The target is HigA, the antidote protein of a bacterial toxin-antitoxin module. Its site is a mostly helical surface with a few loop residues.

Target sequence: MKKIPNVHPGEILYEEFLLPMNITAYRLAKETKLNPTRISEIIHGKRGISADTALRFSKFFGNSVEFWMGIQDEYEIREERERISSELKEIKNYKELINA

Starting antibody Fv: VH: QVQLVQSGAEVKKPGSSVKVSCKASGGTSSNYLVNWVRQAPGQGLEWMGGIVTNSGVANYAQKFQGRVTITADKSTSTAYMELSSLRSEDTAVYYCARESRDEPYSLTNMGVWGQGTTVTVSS VL: QSVLTQPPSASGTPGQRVTISCSGSSSEDILVFVNWYQQLPGTAPKLLIYDRDYRPSGVPDRFSGSKSGTSASLAISGLQSEDEADYYCAAEGDDDELLVFGGGIKLTVL

A model of the two together, with the target as the first chain:
């Protein structure tokens, strides 16, 4: 089964917000009062979106904070599921332990 | 790989207008920023403006505000730059450039450039 | 209005490391997103470094970018004769809708 690529929140920020609105990363940093290095790291996939960042993005873009936190959570879960898939298969469900 | 092919060289009289085209081929993304950059003989690079192809949102350098119009036609994957009220100082090579989709997280990377269009303004 | 200042020329010998500078007259924060372009005679510019220190695919790792304060730098290690070119820095302007180029620096390989 072919896997769908996991999309980092920075790619969503760029492709769905900055690019269509023609807003530079520098301007986003200024308007949200975030360090420009943090914005650069988010866009390049080196940093996730924290609650503080999500609140600032929500205020600036006018969407919900839950949007930003949700795409960050989805990204992290998909990354970890892939990374520890073999170990997850070895973890027994509670019901398996009781019924053994 | 994306290629940008520009329209051919033009010779114009002062006071007229020029419209340079920039056709993209080979790319997979339909949404990107196309920039226009010019270079006068023996001079440096000068940004003129840019347009986001899907949204049509354009920004212009203050120097060219009022004289330049940048447009995009999504159906033909072609961007246009029109410069009006031409003067001899507008003699330059005009480039279109866009981000490389090999580096999708960079808003301002101009990784793909057209071949350039020479515009000569003389009387 | 933002201005990016580059020295007009620089030189080096093959095998050496050379550093090319770019200075901003505005906030040092704008150079976080500096790009570097190489232009060989008679050709379109080529992107070497974007967003301060990221290198596009196909650009040799002997090209590197950095920033310190209000100055950005392009370093070229293992200098080669084909590195003789004009080099431009570029950054976003004060109003975030502008892209500004430095004046360019001619690198000569002796």
């Amino acid at each position: 089964m072919k896997k769908i690529p996991n999309v980092h929140p920075g790619e969503i920020l760029y492709e769905e917000f900055l690019l269509p609105m023609n807003i530079t990363a520098y301007r986003l940093a200024k308007e949200t009062k975030l360090n420009p290095t943090r914005i650069s790291e988010i866009i390049h996939g080196k940093r996730g979106i924290s609650a503080d960042t999500a609140l600032r993005f929500s205020k600036f873009f006018g969407n919900s904070v839950e949007f930003w936190m949700g795409i960050q959570d989805e990204y992290e879960i998909r990354e970890e599921r892939e990374r520890i898939s073999s170990e997850l298969k070895e973890i027994k469900n509670y019901k398996e332990l009781i019924n053994a | 790989q994306v290629q940008l092919v520009q329209s051919g060289a033009e010779v114009k009289k002062p006071g007229s207008s020029v419209k340079v085209s920039c056709k993209a081929s080979g790319g997979t993304s339909s949404n990107y920023l196309v920039n226009w950059v010019r270079q006068a003989p023996g001079q440096g690079l000068e940004w003129m403006g840019g347009i986001v192809t899907n949204s049509g949102v354009a920004n212009y350098a203050q120097k060219f505000q009022g004289r330049v119009t940048i447009t995009a036609d999504k159906s033909t994957s072609t961007a246009y730059m029109e410069l009006s009220s031409l003067r001899s100082e507008d003699t330059a090579v005009y480039y279109c450039a866009r981000e490389s989709r090999d580096e999708p997280y960079s808003l301002t990377n101009m990784g793909v450039w057209g071949q350039g269009t020479t515009v000569t303004v003389s009387s | 209005q933002s201005v990016l200042t580059q020295p007009p020329s620089a030189s080096g010998t093959p095998g050496q490391r050379v550093t090319i500078s770019c200075s901003g007259s505005s906030s040092e924060d704008i150079l976080v997103f500096v790009n570097w372009y190489q232009q060989l005679p008679g050709t379109a510019p080529k992107l070497l470094i974007y967003d301060r220190d990221y290198r596009p695919s196909g650009v040799p790792d002997r090209f590197s970018g950095s920033k310190s304060g209000t100055s950005a730098s392009l370093a070229i290690s293992g200098l080669q004769s084909e590195d003789e070119a004009d080099y431009y820095c570029a950054a976003e302007g004060d109003d975030d809708e502008l892209l500004v180029f430095g004046g360019g620096i001619k690198l000569t390989v002796l």

The site includes Y14, E15, the stretch from L18 to R27, and a patch around P36, S40, I43 and H44. Target residues carry no prefix, while H: and L: mark the binder's heavy and light chains, each numbered sequentially. Every structure and effect here is computed, and none is confirmed by experiment. Each candidate is built on the parent, the best design so far, and its edits carry forward only if it is predicted to do better.

## Candidate 1

H:L107 rests against Y14, L19, I23 and T24, and L:D51 contacts and hydrogen-bonds H44. How would H:L107->D/L:D51->S fare?

Likely on par with the parent. Both new residues hydrogen-bond H44, while the old contacts of H:L107 disappear, as does that of L:Y50 with H44. The contacts do not explain why these losses are tolerated.

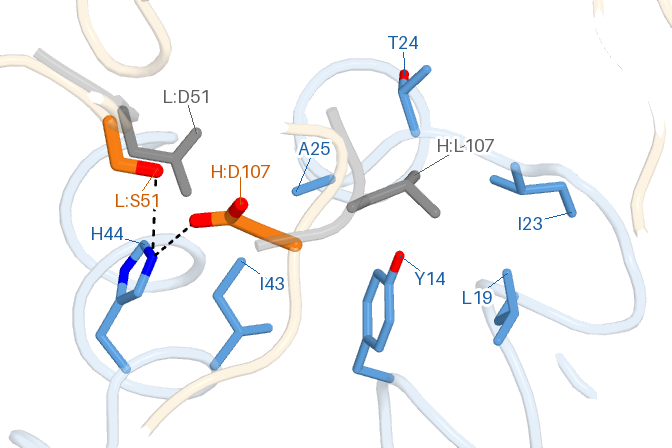
H:L107->D/L:D51->S near Y14, L19 and H44, with old side chains gray, new ones orange and target residues blue. Dashes in these pictures mark polar contacts in a single prediction; the description keeps to bonds found in a majority of the models.

## Candidate 2

H:Y105 hydrogen-bonds E11 and touches I43 and H44, while H:L107 lies against Y14, L19, I23 and T24. Is H:Y105->H/H:L107->N enhancing, neutral or detrimental?

Enhancing, by prediction, and this becomes the parent. H:H105 touches Y14 and hydrogen-bonds E15. H:N107 stays against Y14 and T24 and bonds to the I23 backbone, which a leucine side chain cannot do. Either edit could be responsible.

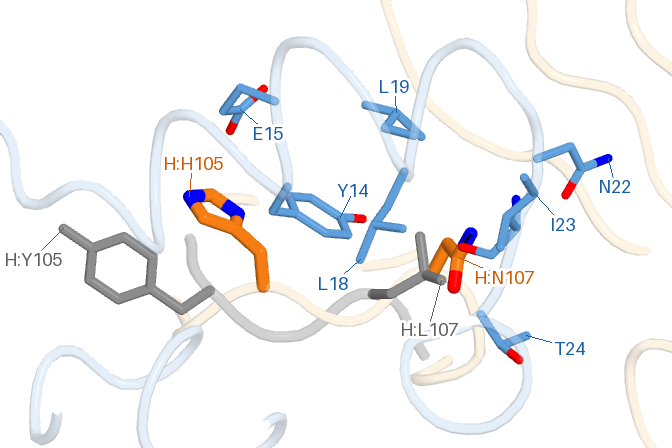
H:Y105->H/H:L107->N with Y14, E15, I23 and T24.

## Candidate 3

H:V52 sits against L19 and N22, and L:D51 hydrogen-bonds H44. Is H:V52->L/L:D51->N worth making?

Probably not; binding is predicted to fall sharply. No reliable bound arrangement emerges, so contacts cannot explain the fall or assign it to either seemingly conservative edit.

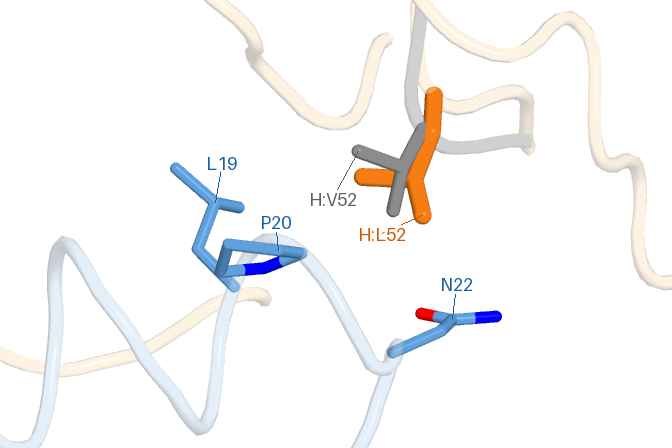
H:V52->L beside L19, P20 and N22.

## Candidate 4

H:H105 touches Y14 and hydrogen-bonds E15. Imagine the parent with only H:H105->Y: how would its affinity compare?

Predicted affinity is roughly unchanged. The tyrosine hydrogen-bonds E11 and lies against Y14 and I43, apparently an even trade. This candidate differs from the start only by H:L107->N, which suggests that the asparagine drives the earlier gain.

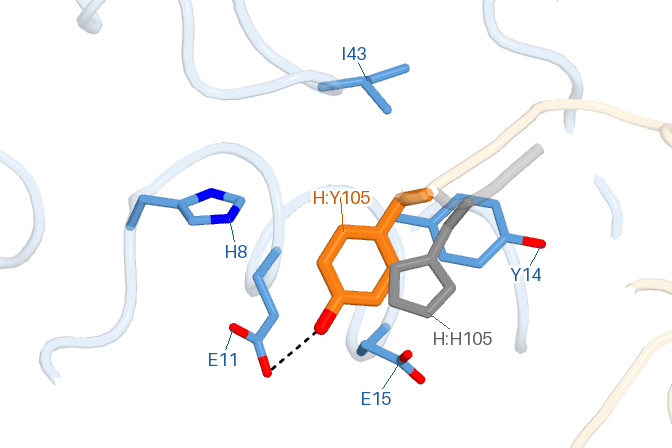
H:H105->Y among E11, Y14, E15 and I43.

## Candidate 5

H:V52 touches L19 and N22, H:R101 forms a salt bridge with E15, L:I30 meets Y26, and L:D51 bonds to H44. Claim: H:V52->I/H:R101->Y/L:I30->Y/L:D51->G improves on the parent. Agree or disagree?

Disagree; it is predicted to bind far worse. Its placement on the target is too uncertain for contacts to be read. Like candidate 3, it alters H:V52 and L:D51, casting suspicion on that pair without separating them.

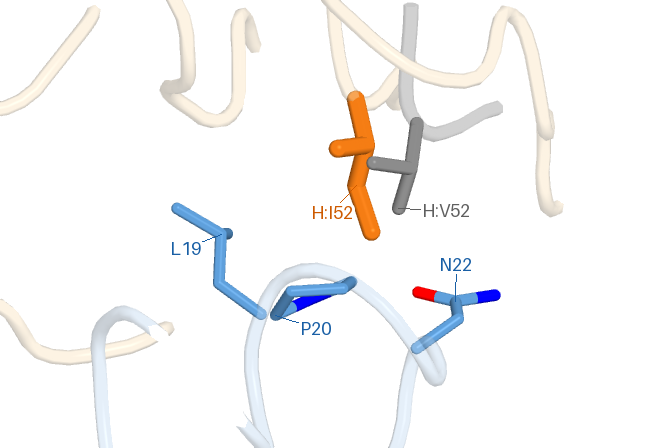
H:V52->I beside L19, P20 and N22.

## Candidate 6

L:F33 nestles among A25, Y26, P36, I39 and S40. Does L:F33->M make a better or a worse binder?

A worse one, as modelled. Methionine keeps A25, Y26 and P36 but loses I39 and S40, and a new contact between L:V32 and T37 does not compensate. The broad, rigid ring probably fills this patch better than a flexible chain.

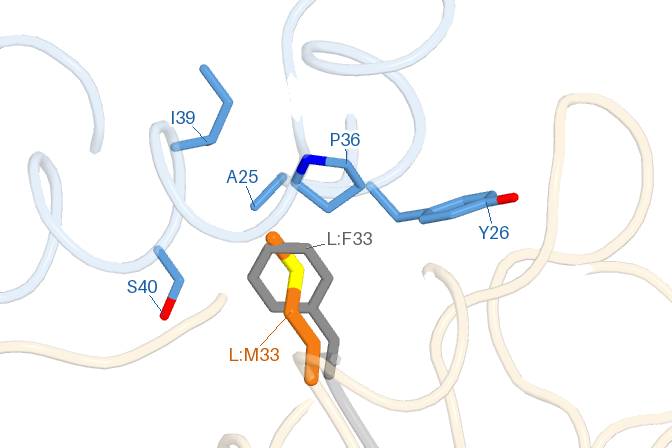
L:F33->M with A25, Y26, P36, I39 and S40.

## Candidate 7

H:H105 contacts Y14 and E15, while L:D95 only grazes R27. Were the binder to carry H:H105->Y/L:D95->S, how would it fare?

Likely level with the parent. H:Y105 again hydrogen-bonds E11, and L:S95 makes no lasting contact. The aspartate seems too peripheral for its charge to matter much.

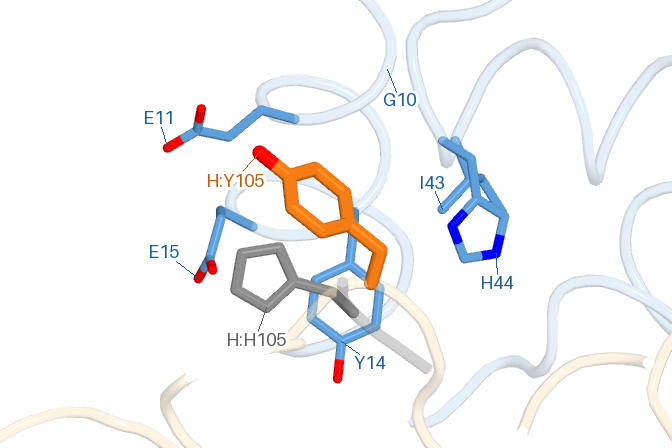
H:H105->Y near E11, Y14 and E15.

## Candidate 8

H:V52 touches L19 and N22; H:N107 touches Y14 and T24 and bonds to the I23 backbone. How would you classify H:V52->Q/H:N107->V?

Strongly detrimental, by prediction. H:Q52 hydrogen-bonds the L19 backbone, but nearby H:S55 and H:V57 lose their bonds to P20 and N22. H:V107 retains only Y14. Both a disturbed CDR-H2 loop and the missing asparagine amide may contribute.

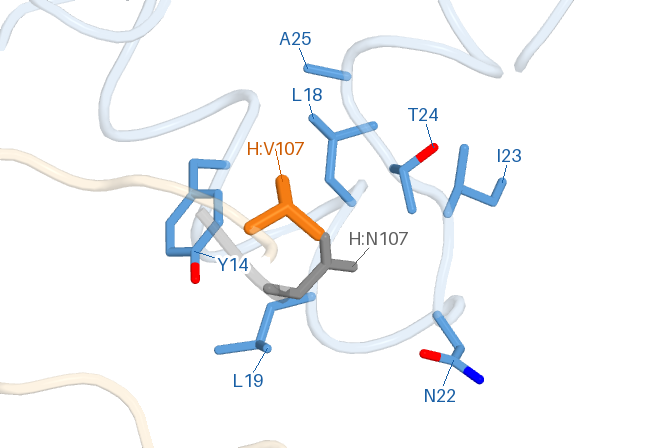
H:N107->V with Y14, I23 and T24.

## Candidate 9

The H:V57 backbone bonds to N22, H:E99 bonds to Y14, L:D29 touches P36, and L:F33 spans the patch around Y26 and P36. Is H:V57->I/H:E99->R/L:D29->Y/L:F33->L worthwhile?

Probably not; a large loss of binding is predicted. The binder shifts, leaving H:R99 without a stable partner, H:I57 skimming P20 and L:L33 holding only S40. New contacts, from L:Y29 to Y26 and H:N59 to N22, fall short. The charge reversal and the lost phenyl ring are plausible causes, though neither is isolated.

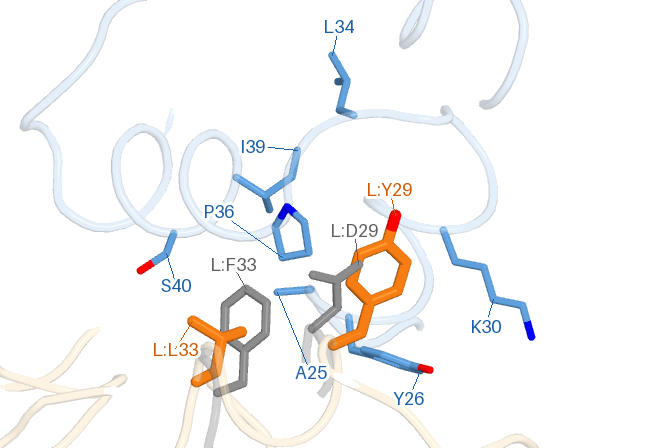
L:D29->Y/L:F33->L around Y26, P36 and S40.

## Candidate 10

H:L33 brushes L19 and N22, H:S55 bonds to the P20 backbone, H:E99 to Y14, and H:H105 to E15. How would affinity compare after H:L33->A/H:S55->T/H:E99->Q/H:H105->Y?

Predicted affinity is higher, and all four edits enter the parent. H:A33 falls out of contact, H:T55 and H:Q99 preserve the existing bonds, and H:Y105 bonds to E11. The unedited H:N107 trades its I23 bond for bonds to Y14 and the L19 backbone. That reseating may underlie the gain, but no single edit can claim it.

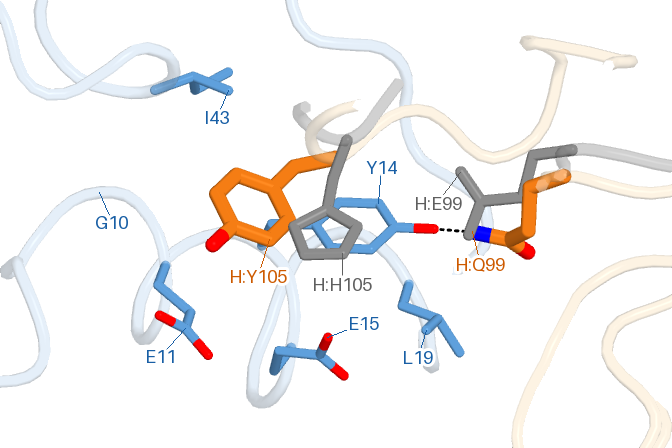
H:E99->Q/H:H105->Y with E11, Y14, E15 and I43.

## Candidate 11

L:V32 touches P36, while L:E92 hydrogen-bonds T24 and lies along Y26. Claim: L:V32->W/L:E92->Y beats the parent. Agree or disagree?

Disagree; the two are predicted to be about equal. L:W32 hydrogen-bonds T37, and L:Y92 stays against T24 and Y26 without the old bond. Gains and losses may cancel.

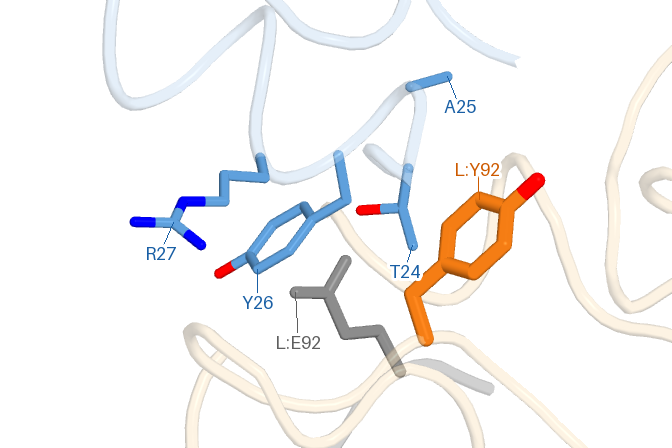
L:E92->Y beside T24 and Y26.

## Candidate 12

H:R101 pairs with E15 and L:L98 touches T24, whereas H:N109 and L:E28 have no regular target partner. Does H:R101->K/H:N109->D/L:E28->D/L:L98->P make the binder better or worse?

Neither; computed binding stays comparable. H:K101 loses the salt bridge, L:P98 only skims T24, and the new aspartates remain unengaged. The bridge may be dispensable, or offset as H:V57 regains its bond to N22 and L:F33 its contact with I39.

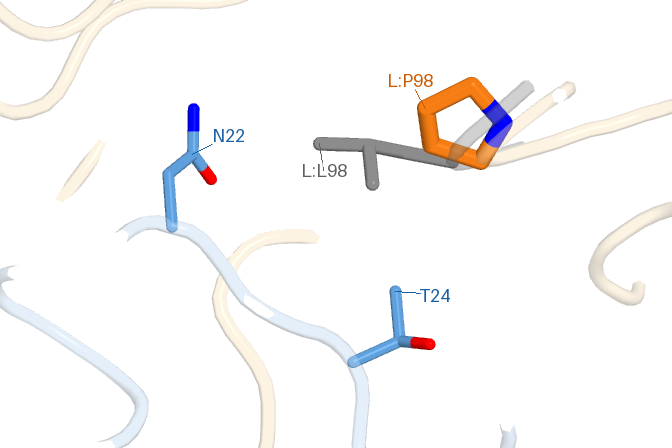
L:L98->P near N22 and T24.

## Candidate 13

H:Q99 hydrogen-bonds Y14, and L:V32 leans on P36. How would a binder carrying H:Q99->W/L:V32->T fare?

Likely far worse than the parent. H:W99 loses the Y14 bond and merely brushes E15, and the salt bridge from L:D96 to R27 breaks. Since L:T32 still touches P36, the bulky tryptophan is the likelier cause, though it is not tested alone.

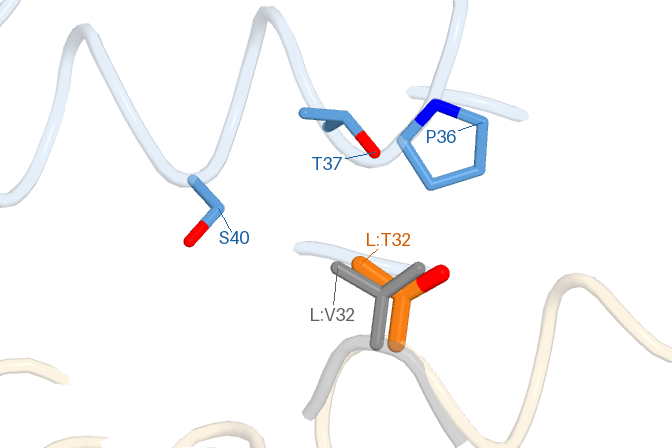
L:V32->T with P36, T37 and S40.

## Candidate 14

H:S106 grazes Y14, and H:N107 bonds to Y14, N22 and the L19 backbone. L:I30 touches Y26, and the framework residue L:Y50 touches H44. Is H:S106->V/H:N107->Y/L:I30->F/L:Y50->L enhancing, neutral or detrimental?

Severely detrimental, as modelled. H:Y107 lies against Y14, E15 and I43 without the asparagine's bonds. H:V106 scarcely reaches H44, L:F30 scarcely reaches Y26, and L:L50 disengages. Lost hydrogen bonds and looser light-chain packing could both matter.

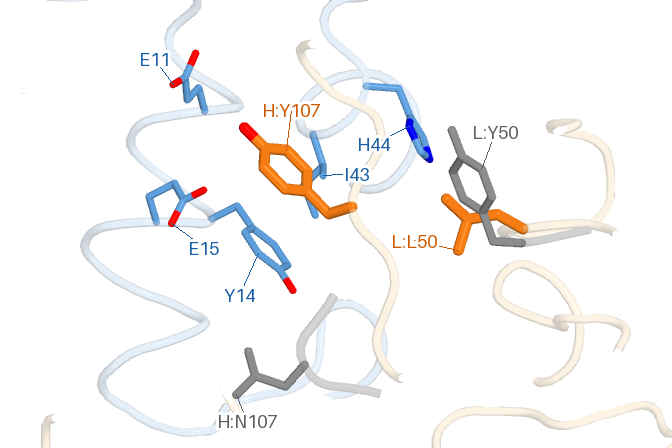
H:N107->Y/L:Y50->L near Y14, E15, I43 and H44, with the old binder superimposed on the new pose.

## Candidate 15

H:P104, in CDR-H3, rests against H44. Is H:P104->Y worth making?

Probably, yes. A gain in binding is predicted, and the edit joins the parent. The tyrosine lies across Y14, E15 and L19, while H:Y105 gives up Y14 and takes over H44. The ring probably helps by burying more of this partly hydrophobic helix face, and removing proline may also let the loop adjust.

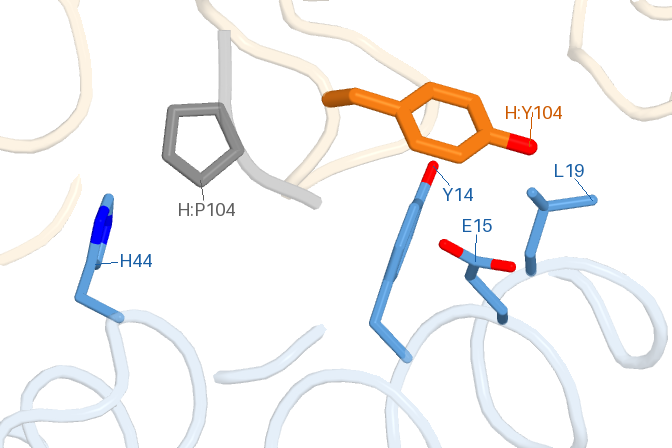
H:P104->Y with Y14, E15, L19 and H44.

## Candidate 16

L:D29 touches Y26 and P36. If only L:D29->G separates a candidate from the parent, how does affinity compare?

It is expected to be comparable. Glycine hardly reaches either residue, and H:T55 loses its bond to the P20 backbone, suggesting that these contacts contribute little.

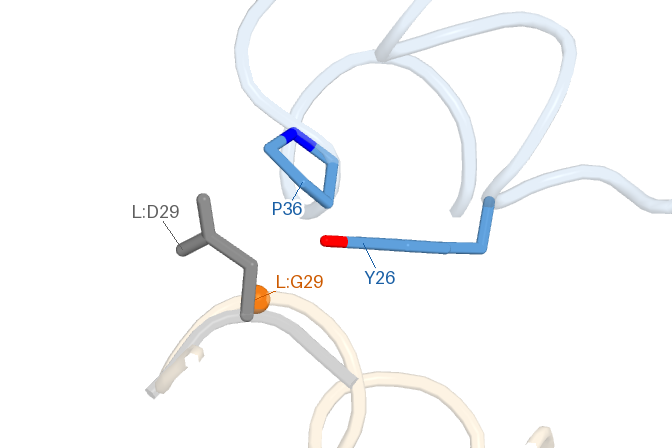
L:D29->G beside Y26 and P36.

## Candidate 17

H:V57 now only skims P20, M21 and N22, and L:L98 brushes N22 and T24. Claim: H:V57->L/L:L98->Y is an improvement. Agree or disagree?

Disagree; predicted binding is about equal. H:L57 settles against M21, and L:Y98 hydrogen-bonds N22 and touches T24, while H:T55 loses its P20 bond. Extra contact here apparently adds little.

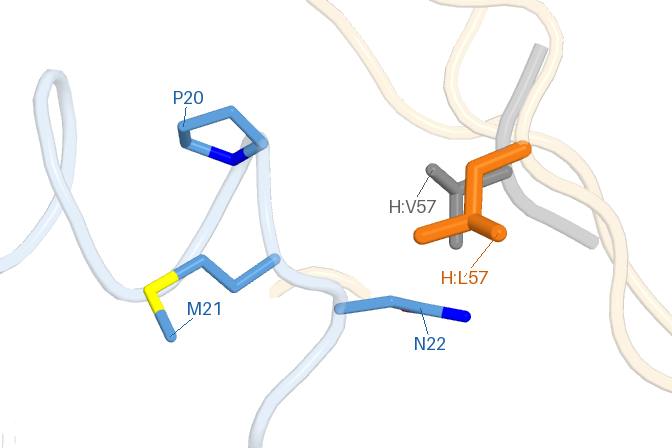
H:V57->L with P20, M21 and N22.

## Candidate 18

H:T55 bonds to the P20 backbone, H:Y104 covers Y14, E15 and L19, H:S106 grazes Y14, and H:N107 bonds to Y14, L19 and N22. Does H:T55->S/H:Y104->F/H:S106->F/H:N107->R give a better or a worse binder?

A far worse one, by prediction. H:F104 moves to E11, I43 and H44, H:F106 meets Y14, A25 and I43, and H:S55 nearly leaves P20. H:R107 bonds to Y14, N22 and the L18 and I23 backbones, but loses L19, as does H:N31. The larger side chains may rearrange CDR-H3 and partly uncover L19.

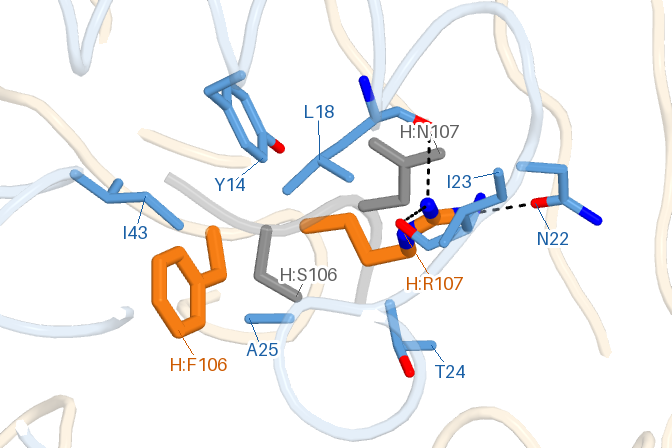
H:S106->F/H:N107->R among Y14, L18, N22, I23 and I43.

## The resulting design

The best design is candidate 15, predicted to bind far better than the start. It carries H:L33->A/H:S55->T/H:E99->Q/H:P104->Y/H:L107->N.

Its sequence: VH: QVQLVQSGAEVKKPGSSVKVSCKASGGTSSNYAVNWVRQAPGQGLEWMGGIVTNTGVANYAQKFQGRVTITADKSTSTAYMELSSLRSEDTAVYYCARQSRDEYYSNTNMGVWGQGTTVTVSS VL: QSVLTQPPSASGTPGQRVTISCSGSSSEDILVFVNWYQQLPGTAPKLLIYDRDYRPSGVPDRFSGSKSGTSASLAISGLQSEDEADYYCAAEGDDDELLVFGGGIKLTVL

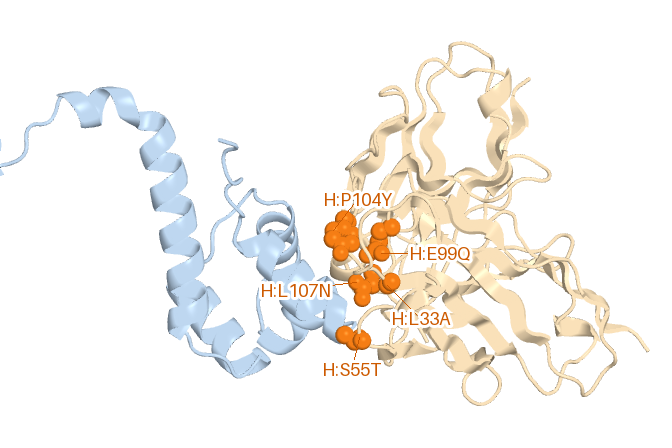
The whole complex, with the target pale blue, the binder pale orange and side chains changed from the start as orange spheres.

The predictions favor a CDR-H3 built around Y14 and L19: tyrosine at H:104 to cover them, asparagine at H:107 to hydrogen-bond Y14, N22 and the L19 backbone, and a modest polar residue such as glutamine at H:99 to bond to Y14. On the light chain, they favor the aromatic ring of L:F33 against A25, Y26, P36 and S40. More tentatively, they support keeping the compact H:V52 against L19 and N22, and L:Y50 and a hydrogen-bonding L:51 beside H44.

H:105 accepts histidine or tyrosine, and H:57, L:29, L:32, L:92, L:95 and L:98 tolerate some change without predicted benefit. The predictions disfavor replacing L:F33 with a nonaromatic chain, enlarging H:V52, or putting bulky residues at H:99 or H:107, although the heavy-chain warnings rest on candidates with several edits at once.